Nanobody variants against a DUF452 family protein

An arginine on a strand of the target, a DUF452 family protein from the Chlorobium/Pelodictyon group, stands out at this site: the starting nanobody's CDR3 loop runs past it, offering backbone hydrogen bonds along the way.

Target sequence: MKHQWFKQDGGEELVLFFSGWGTDACHAGRLFRDSLDDGFGGDMLAFYDYTALTPDIDLQPELSLYRRITLIAWSFGVWAARAVPLPPIAAAVALNGTLFPVDRHRGIDPEIFQATHDGYGEDGRRRFERRMCGGTEVLSRFSECPSTRTTEDQKNELSSLQCLFSGPVLQPGWEYDHAFIGGRDAIFPAARQDAAWDATPRTLIAAMPHYPFFHCRTIREVTAWQA

Starting nanobody: QVQLQESGGGLVQTGGSLRLSCKASGRTSDINYYAWSRQAPGKQREFVASIRRRTGNTYYSGSVKGRFTVSRDNAKETVYLQMNDLKPEDSAVYYCAAGLRVDPYSPGEPGVYWGRGTQVTVSS

Predicted complex (target, then binder):
Amino acid sequence: MKHQWFKQDGGEELVLFFSGWGTDACHAGRLFRDSLDDGFGGDMLAFYDYTALTPDIDLQPELSLYRRITLIAWSFGVWAARAVPLPPIAAAVALNGTLFPVDRHRGIDPEIFQATHDGYGEDGRRRFERRMCGGTEVLSRFSECPSTRTTEDQKNELSSLQCLFSGPVLQPGWEYDHAFIGGRDAIFPAARQDAAWDATPRTLIAAMPHYPFFHCRTIREVTAWQA
Amino acid sequence: QVQLQESGGGLVQTGGSLRLSCKASGRTSDINYYAWSRQAPGKQREFVASIRRRTGNTYYSGSVKGRFTVSRDNAKETVYLQMNDLKPEDSAVYYCAAGLRVDPYSPGEPGVYWGRGTQVTVSS
Repeated sequence: MKHQWFKQDGGEELVLFFSGWGTDACHAGRLFRDSLDDGFGGDMLAFYDYTALTPDIDLQPELSLYRRITLIAWSFGVWAARAVPLPPIAAAVALNGTLFPVDRHRGIDPEIFQATHDGYGEDGRRRFERRMCGGTEVLSRFSECPSTRTTEDQKNELSSLQCLFSGPVLQPGWEYDHAFIGGRDAIFPAARQDAAWDATPRTLIAAMPHYPFFHCRTIREVTAWQA
Repeated sequence: QVQLQESGGGLVQTGGSLRLSCKASGRTSDINYYAWSRQAPGKQREFVASIRRRTGNTYYSGSVKGRFTVSRDNAKETVYLQMNDLKPEDSAVYYCAAGLRVDPYSPGEPGVYWGRGTQVTVSS
């Protein structure tokens, strides 16, 4: 997985952000900037592109510079983050994703996943983005992050994930503390997310589609679940 | 605000058992989970086991799964690690940790508190 820093001062707080499939770090960067305006004083390290699950950074020395670590993961990033062994962390939050990413009961239906992969070209990309956003307001928010990734690059990542999902169950030494479920998620249906997180505290956001960052604009909004 | 005190370490023969205890004091109602980690000489600290305060869900590293059991006594604010079928590779300082849910916007508050550790030595 590739990385990008959004401030790297060390000290009090680091947010680890695990992006969705097919995105770059822009969505994490916007979440970070909006959080600075909201009074967030920590750093963010974003991960994206799960063609390989090993981080392209030597992560352990960097983690040692922070007193507190919070993890936020979105979509297939929820599963991919489990490839990263971490020390005991303060919190881990899942957004619109499960630990069973391609599964008839707890994830994306295998037939739908395969159809998305096989039909993924320029038109397939546009259709997926509309389904992910669920409406023009959310799509407009999504489109404010011009992608640096080609459609072919996104398809190659999806092909790699299909292989990796068949691999061994990852045991990273940490687990998610809370899951946010979009009630209008057309990619990971809310009922399947609810089933996947049956033993985990979870919040339904009734109006939220698969792209969560119209409804969740700051780190505070996705970490205030215990307040 | 949380203090953790481990006990129950010692010397044991291969195939033996030990039970570690960790007593929590201070802001214990805010604890989200307990964890056990260990560090052998010249190695990095590694995760061993954890237990969630609210759900009681347990989690184990692959190296100890099936041999170690983590448990919690709410009345005593104590977490336990039952270690069975001990091997020389299990020799380490064992640390108790407590994870608290802390607002990432809050300055100066750690999200994880650590105990001082207790030595476990498994002789061949």

That arginine is Arg68. Nearby, binder Tyr105 lies against target Asp38, Gly39, Phe40, Ile219 and Arg220, while binder Tyr33, Val112 and Trp114 gather around target Pro88. Numbering is sequential along each chain, following no antibody scheme. All structures and outcomes here are computed predictions rather than measurements.

Introducing N57R, S106R and P107S into the starting binder sharply lowers its predicted affinity. Before the swaps, binder Ser106 makes a backbone hydrogen bond to target Arg68, while Asn57 and Pro107 only graze target Ala199 and Glu12, respectively. Afterwards the binder cannot be placed reliably, and no swap can be singled out.

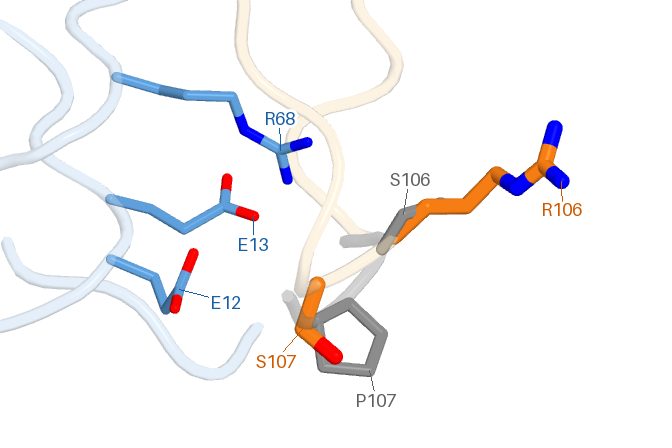
S106R and P107S near target Glu12, Glu13 and Arg68, with old side chains gray, new ones orange and target residues blue. Dashes in these pictures mark polar contacts in a single prediction; only those that persist from model to model count as bonds in the text.

Bearing N57R alone, the binder is predicted to bind far less strongly than the start. Its light touch on target Ala199 gives way to an uncertain pose, perhaps because this CDR2 position cannot accommodate a long, charged side chain. This swap could account for the previous loss, though that does not clear its companions.

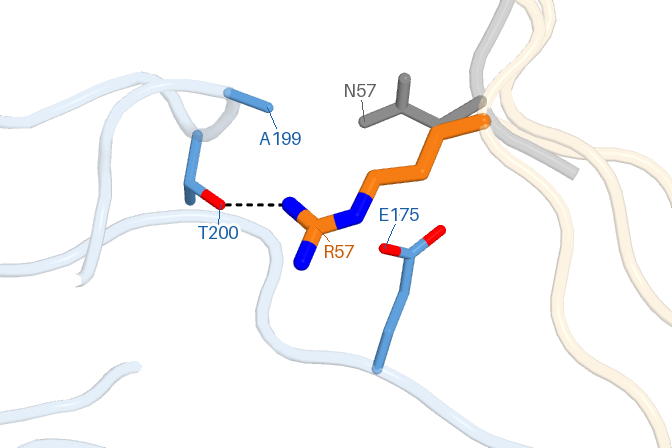
N57R near target Glu175, Ala199 and Thr200.

Y33R, in CDR1, is expected to weaken binding greatly. The tyrosine rests on target Pro88 and hydrogen bonds to the backbone of Ile89; with arginine, no dependable complex emerges. Aromatic rings stack well against proline, and a flexible cation is probably a poor substitute.

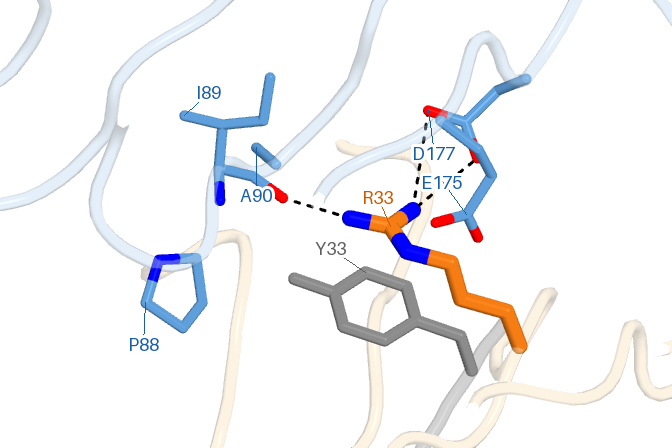
Y33R near target Pro88, Ile89, Glu175 and Asp177.

Next to the start, the R101L variant binds better in the model. In CDR3, Arg101 leans on target Trp225, whereas leucine also meets Ala91, Asp177 and Gln226. The backbones of binder Val102 and Asp103 gain hydrogen bonds to target Gln226. This broader fit seems to outweigh losing the salt bridge from binder Asp103 to target Arg220 and the contact of binder Pro104 with target Thr70. R101L is carried forward.

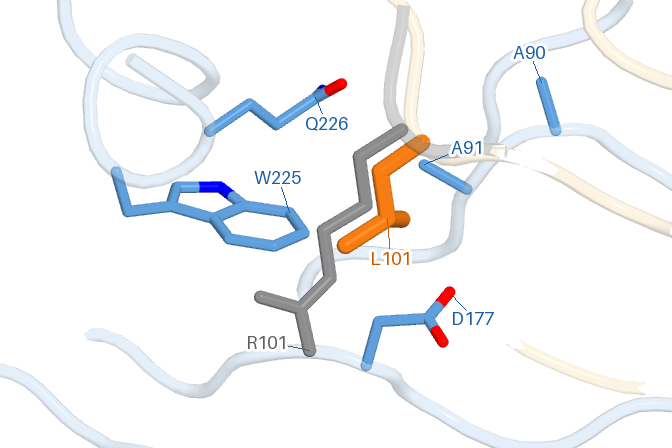
R101L near target Ala91, Asp177, Trp225 and Gln226.

With E109R added, predicted engagement with the target fades steeply. Either residue at this CDR3 position bonds to target Arg68 through its backbone, and the only loss is binder Leu101's contact with target Gln226. The contacts do not explain so large a drop.

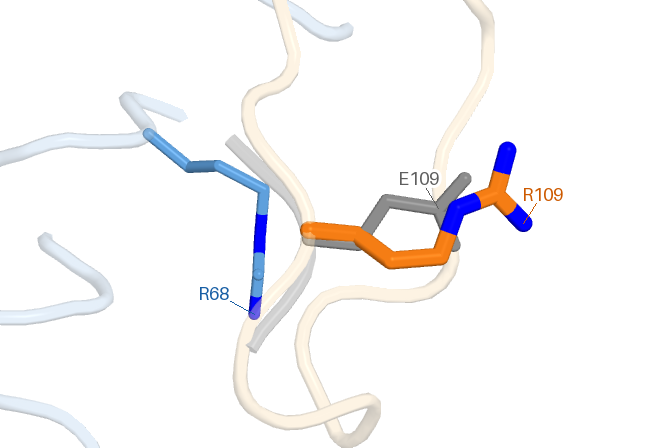
E109R beside target Arg68.

Introducing L101R, S106R and P107S into the best design so far greatly decreases its computed affinity. The swaps remove the leucine lying against target Trp225 and alter the loop beside target Arg68 and Glu12, leaving no trustworthy pose. Since Arg101 is compatible with the starting pose, suspicion falls on positions 106 and 107.

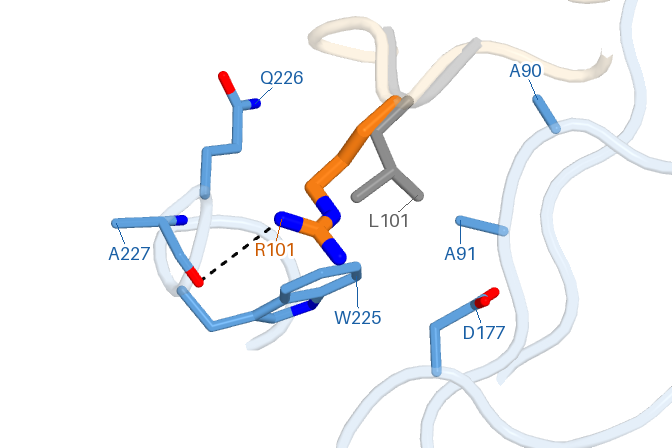
L101R near target Ala91, Asp177, Trp225 and Gln226.

Bearing Y33T, V102R and G108D, the binder is modelled as binding much less strongly. Previously, Tyr33 covers target Pro88, Val102 lies along target Arg68, and the Gly108 backbone bonds to target Glu12. The variant has no settled placement. Putting arginine near arginine and aspartate near glutamate may cause repulsion, but losing the ring could matter as much.

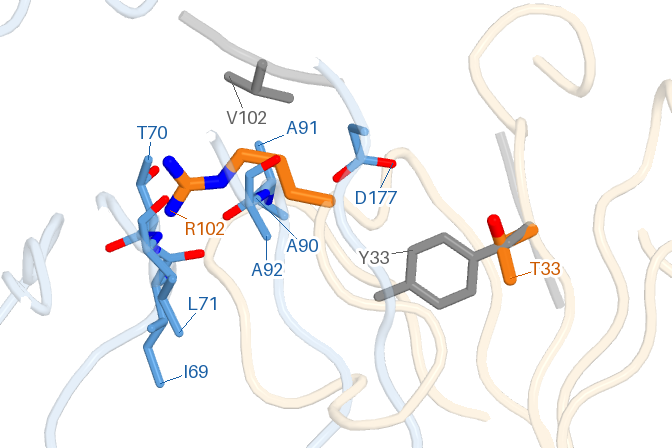
V102R and Y33T laid onto the earlier design's pose, near target Thr70, Ala90, Ala91 and Asp177.

The prediction is that Y105N, S106D and P110A together weaken binding severely. Binder Tyr105 fills the patch around target Phe40 and Ile219, hydrogen bonding to Asp38 and the Arg220 backbone. Binder Ser106 bonds to target Arg68, and Pro110 skims target Arg67 and Arg68. No reliable pose survives. Asparagine's inability to cover the tyrosine's surface is a plausible cause, though it is not isolated.

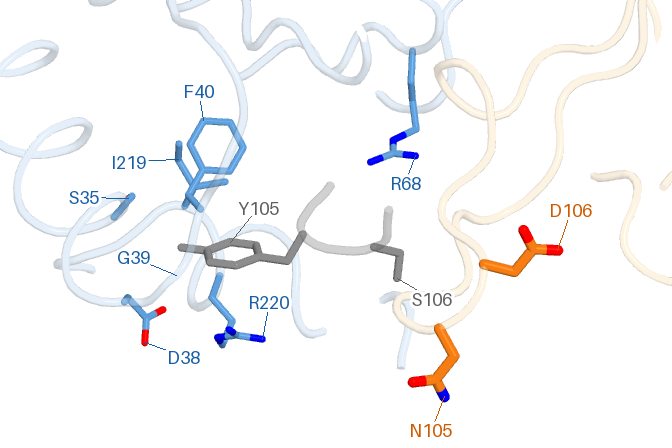
Y105N and S106D laid onto the earlier design's pose, near target Asp38, Phe40, Arg68, Ile219 and Arg220.

Next to the best design so far, the P107S variant is predicted to bind better. Serine, like proline, merely brushes target Glu12, but binder Asn57 gains a hydrogen bond to target Glu175. The local contacts offer no explanation; a less constrained loop may let the binder settle differently. P107S joins R101L, and S106R becomes the likelier culprit where those neighbouring positions changed together.

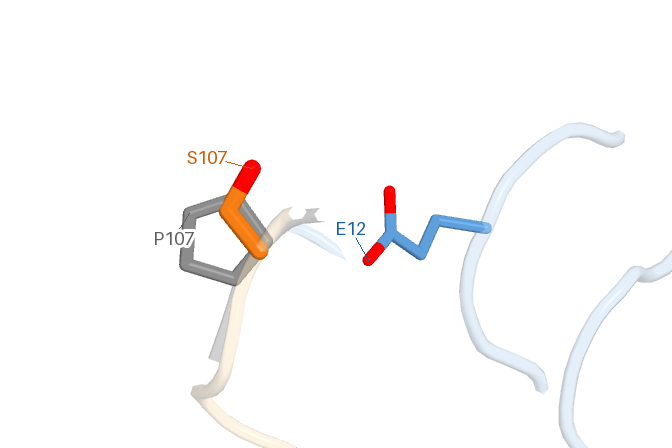
P107S beside target Glu12.

The Y33S variant's modelled engagement falls away sharply. Binder Tyr33 now lies against target Pro88 and Ile89, still bonding to the latter's backbone, and serine leaves the pose unresolved. A hydroxyl without the ring's bulk and reach is apparently insufficient.

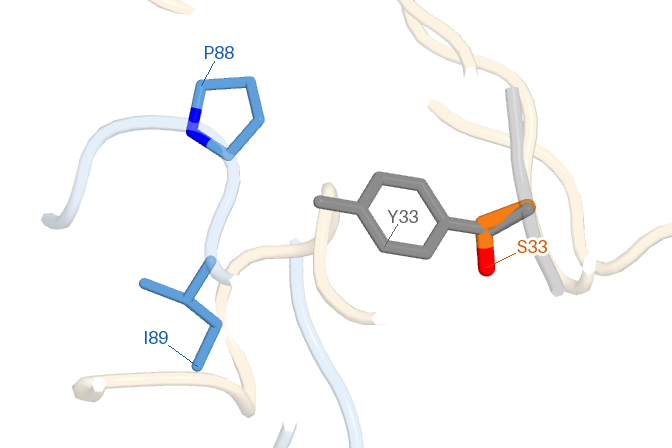
Y33S laid onto the earlier design's pose, beside target Pro88 and Ile89.

Introducing G99V, L101R and E109R into CDR3 increases predicted affinity. Gly99 has no lasting target contact, whereas valine puts a nonpolar side chain against target Pro88. Arg101 gives up target Ala91 but keeps Trp225 and Gln226 and forms a salt bridge with Asp177. Arg109 retains its backbone bond to target Arg68 and adds another to Glu12.

Elsewhere, binder Phe47, Ser50 and Tyr59 gain packing along target Gln171 to Gly173, while binder Tyr33 leaves target Pro88 and binder Arg54 loses target Ala199 and Pro201. Valine is a tempting explanation, since each arginine fared worse than its alternative earlier, but no variant isolates it. All three swaps are kept.

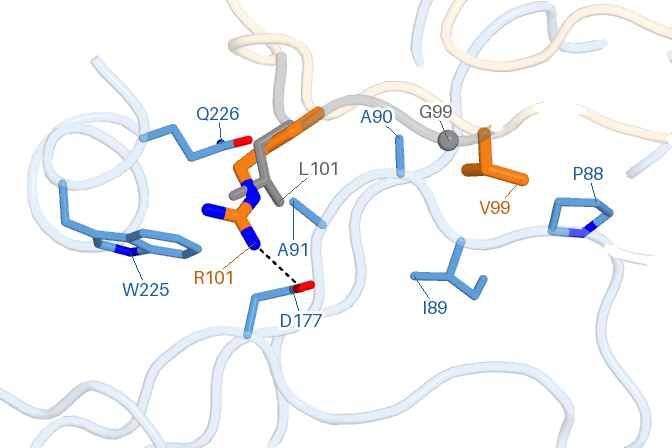
L101R and G99V near target Pro88, Asp177, Trp225 and Gln226.

Bearing G111D, the binder is expected to hold the target far less strongly. Binder Gly111 pairs backbone to backbone with target Arg67, and aspartate yields no credible pose. So close an approach may leave no room for a side chain, even one whose charge complements the nearby arginines.

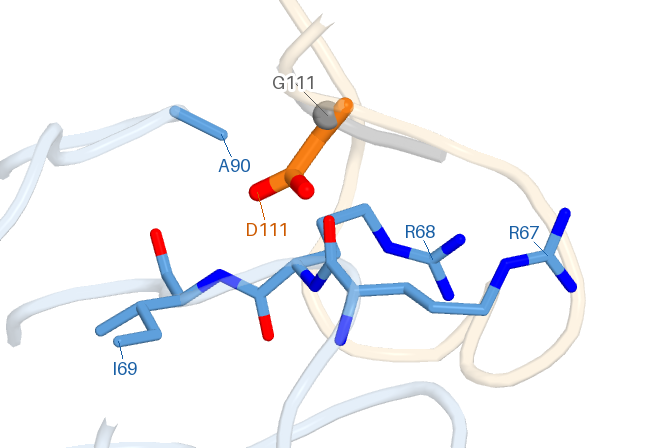
G111D laid onto the earlier design's pose, near target Arg67, Arg68 and Ile69.

The expectation for D103E, S106P and G108S is weaker binding. Glu103, like the aspartate, makes only glancing contacts. Pro106 loses serine's backbone bond to target Arg68, and Ser108 loses glycine's to target Glu12. Binder Ser107 picks up a bond to Arg68, but binder Pro104 and Arg109 lose theirs to Arg68 and Glu12, respectively. Together the swaps probably distort the loop, and they are dropped.

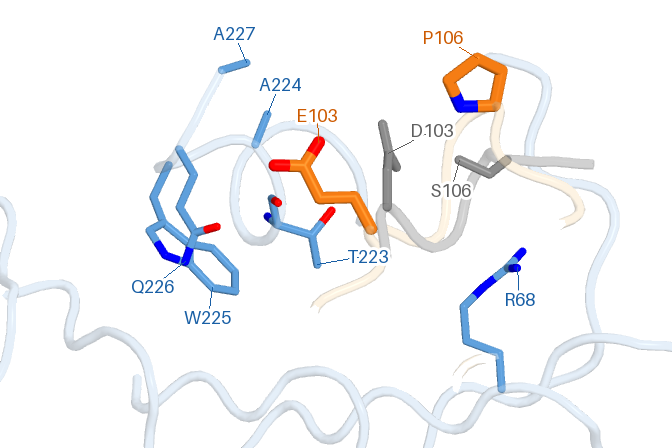
D103E and S106P near target Arg68, Thr223, Trp225 and Gln226.

Next to the best design so far, the variant with R101Y, R109E and P110Y is predicted to bind about equally well. Tyr101 keeps target Trp225 and Gln226, trading the Asp177 salt bridge for contact with Ala91 and a hydrogen bond to the Thr223 backbone. Glu109 bonds to target Arg68 but not Glu12, Tyr110 rests on target Arg67 as proline did, and binder Tyr105 regains packing against target Asp38. Gains and losses may cancel, and the swaps are not kept.

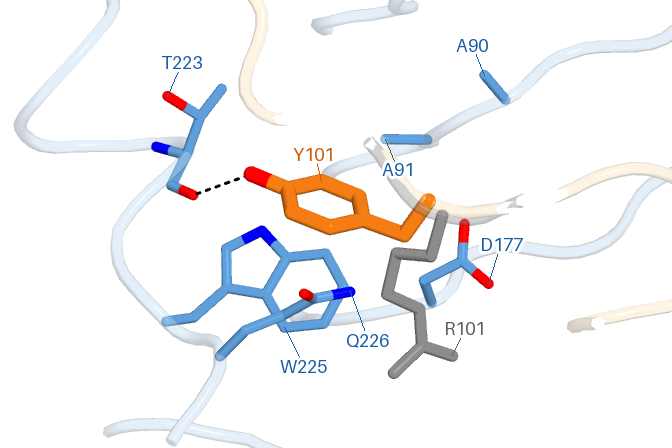
R101Y near target Ala91, Asp177, Thr223, Trp225 and Gln226.

The best design overall carries G99V, P107S and E109R, with position 101 back at arginine. It is predicted to bind far better than the start, through a confidently modelled interface.

Final nanobody: QVQLQESGGGLVQTGGSLRLSCKASGRTSDINYYAWSRQAPGKQREFVASIRRRTGNTYYSGSVKGRFTVSRDNAKETVYLQMNDLKPEDSAVYYCAAVLRVDPYSSGRPGVYWGRGTQVTVSS

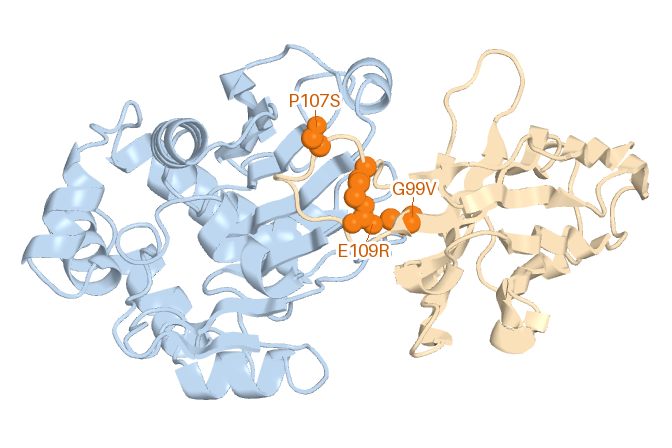
The final complex, with the target pale blue, the binder pale orange and side chains that differ from the start as orange spheres.

The predictions favor a CDR3 whose backbone, from binder Pro104 to Gly111, hydrogen bonds to target Glu12, Arg67 and Arg68. Serine at 106 and 107 and glycine at 108 and 111 suit that stretch, with Tyr105 reaching the patch around target Phe40. They also favor tyrosine at binder position 33, and nonpolar Val99, Val112 and Trp114 around target Pro88. Position 101 accepts arginine, leucine or tyrosine against target Trp225, with the preference there, as at 109, apparently depending on accompanying swaps. Binder Arg52, never varied, pairs with target Glu175 and Asp177.

The predictions disfavor replacing binder Tyr33, arginine at 57 and aspartate at 111. On the weaker evidence of combined swaps, they also argue against shrinking Tyr105 or replacing Ser106 and Gly108.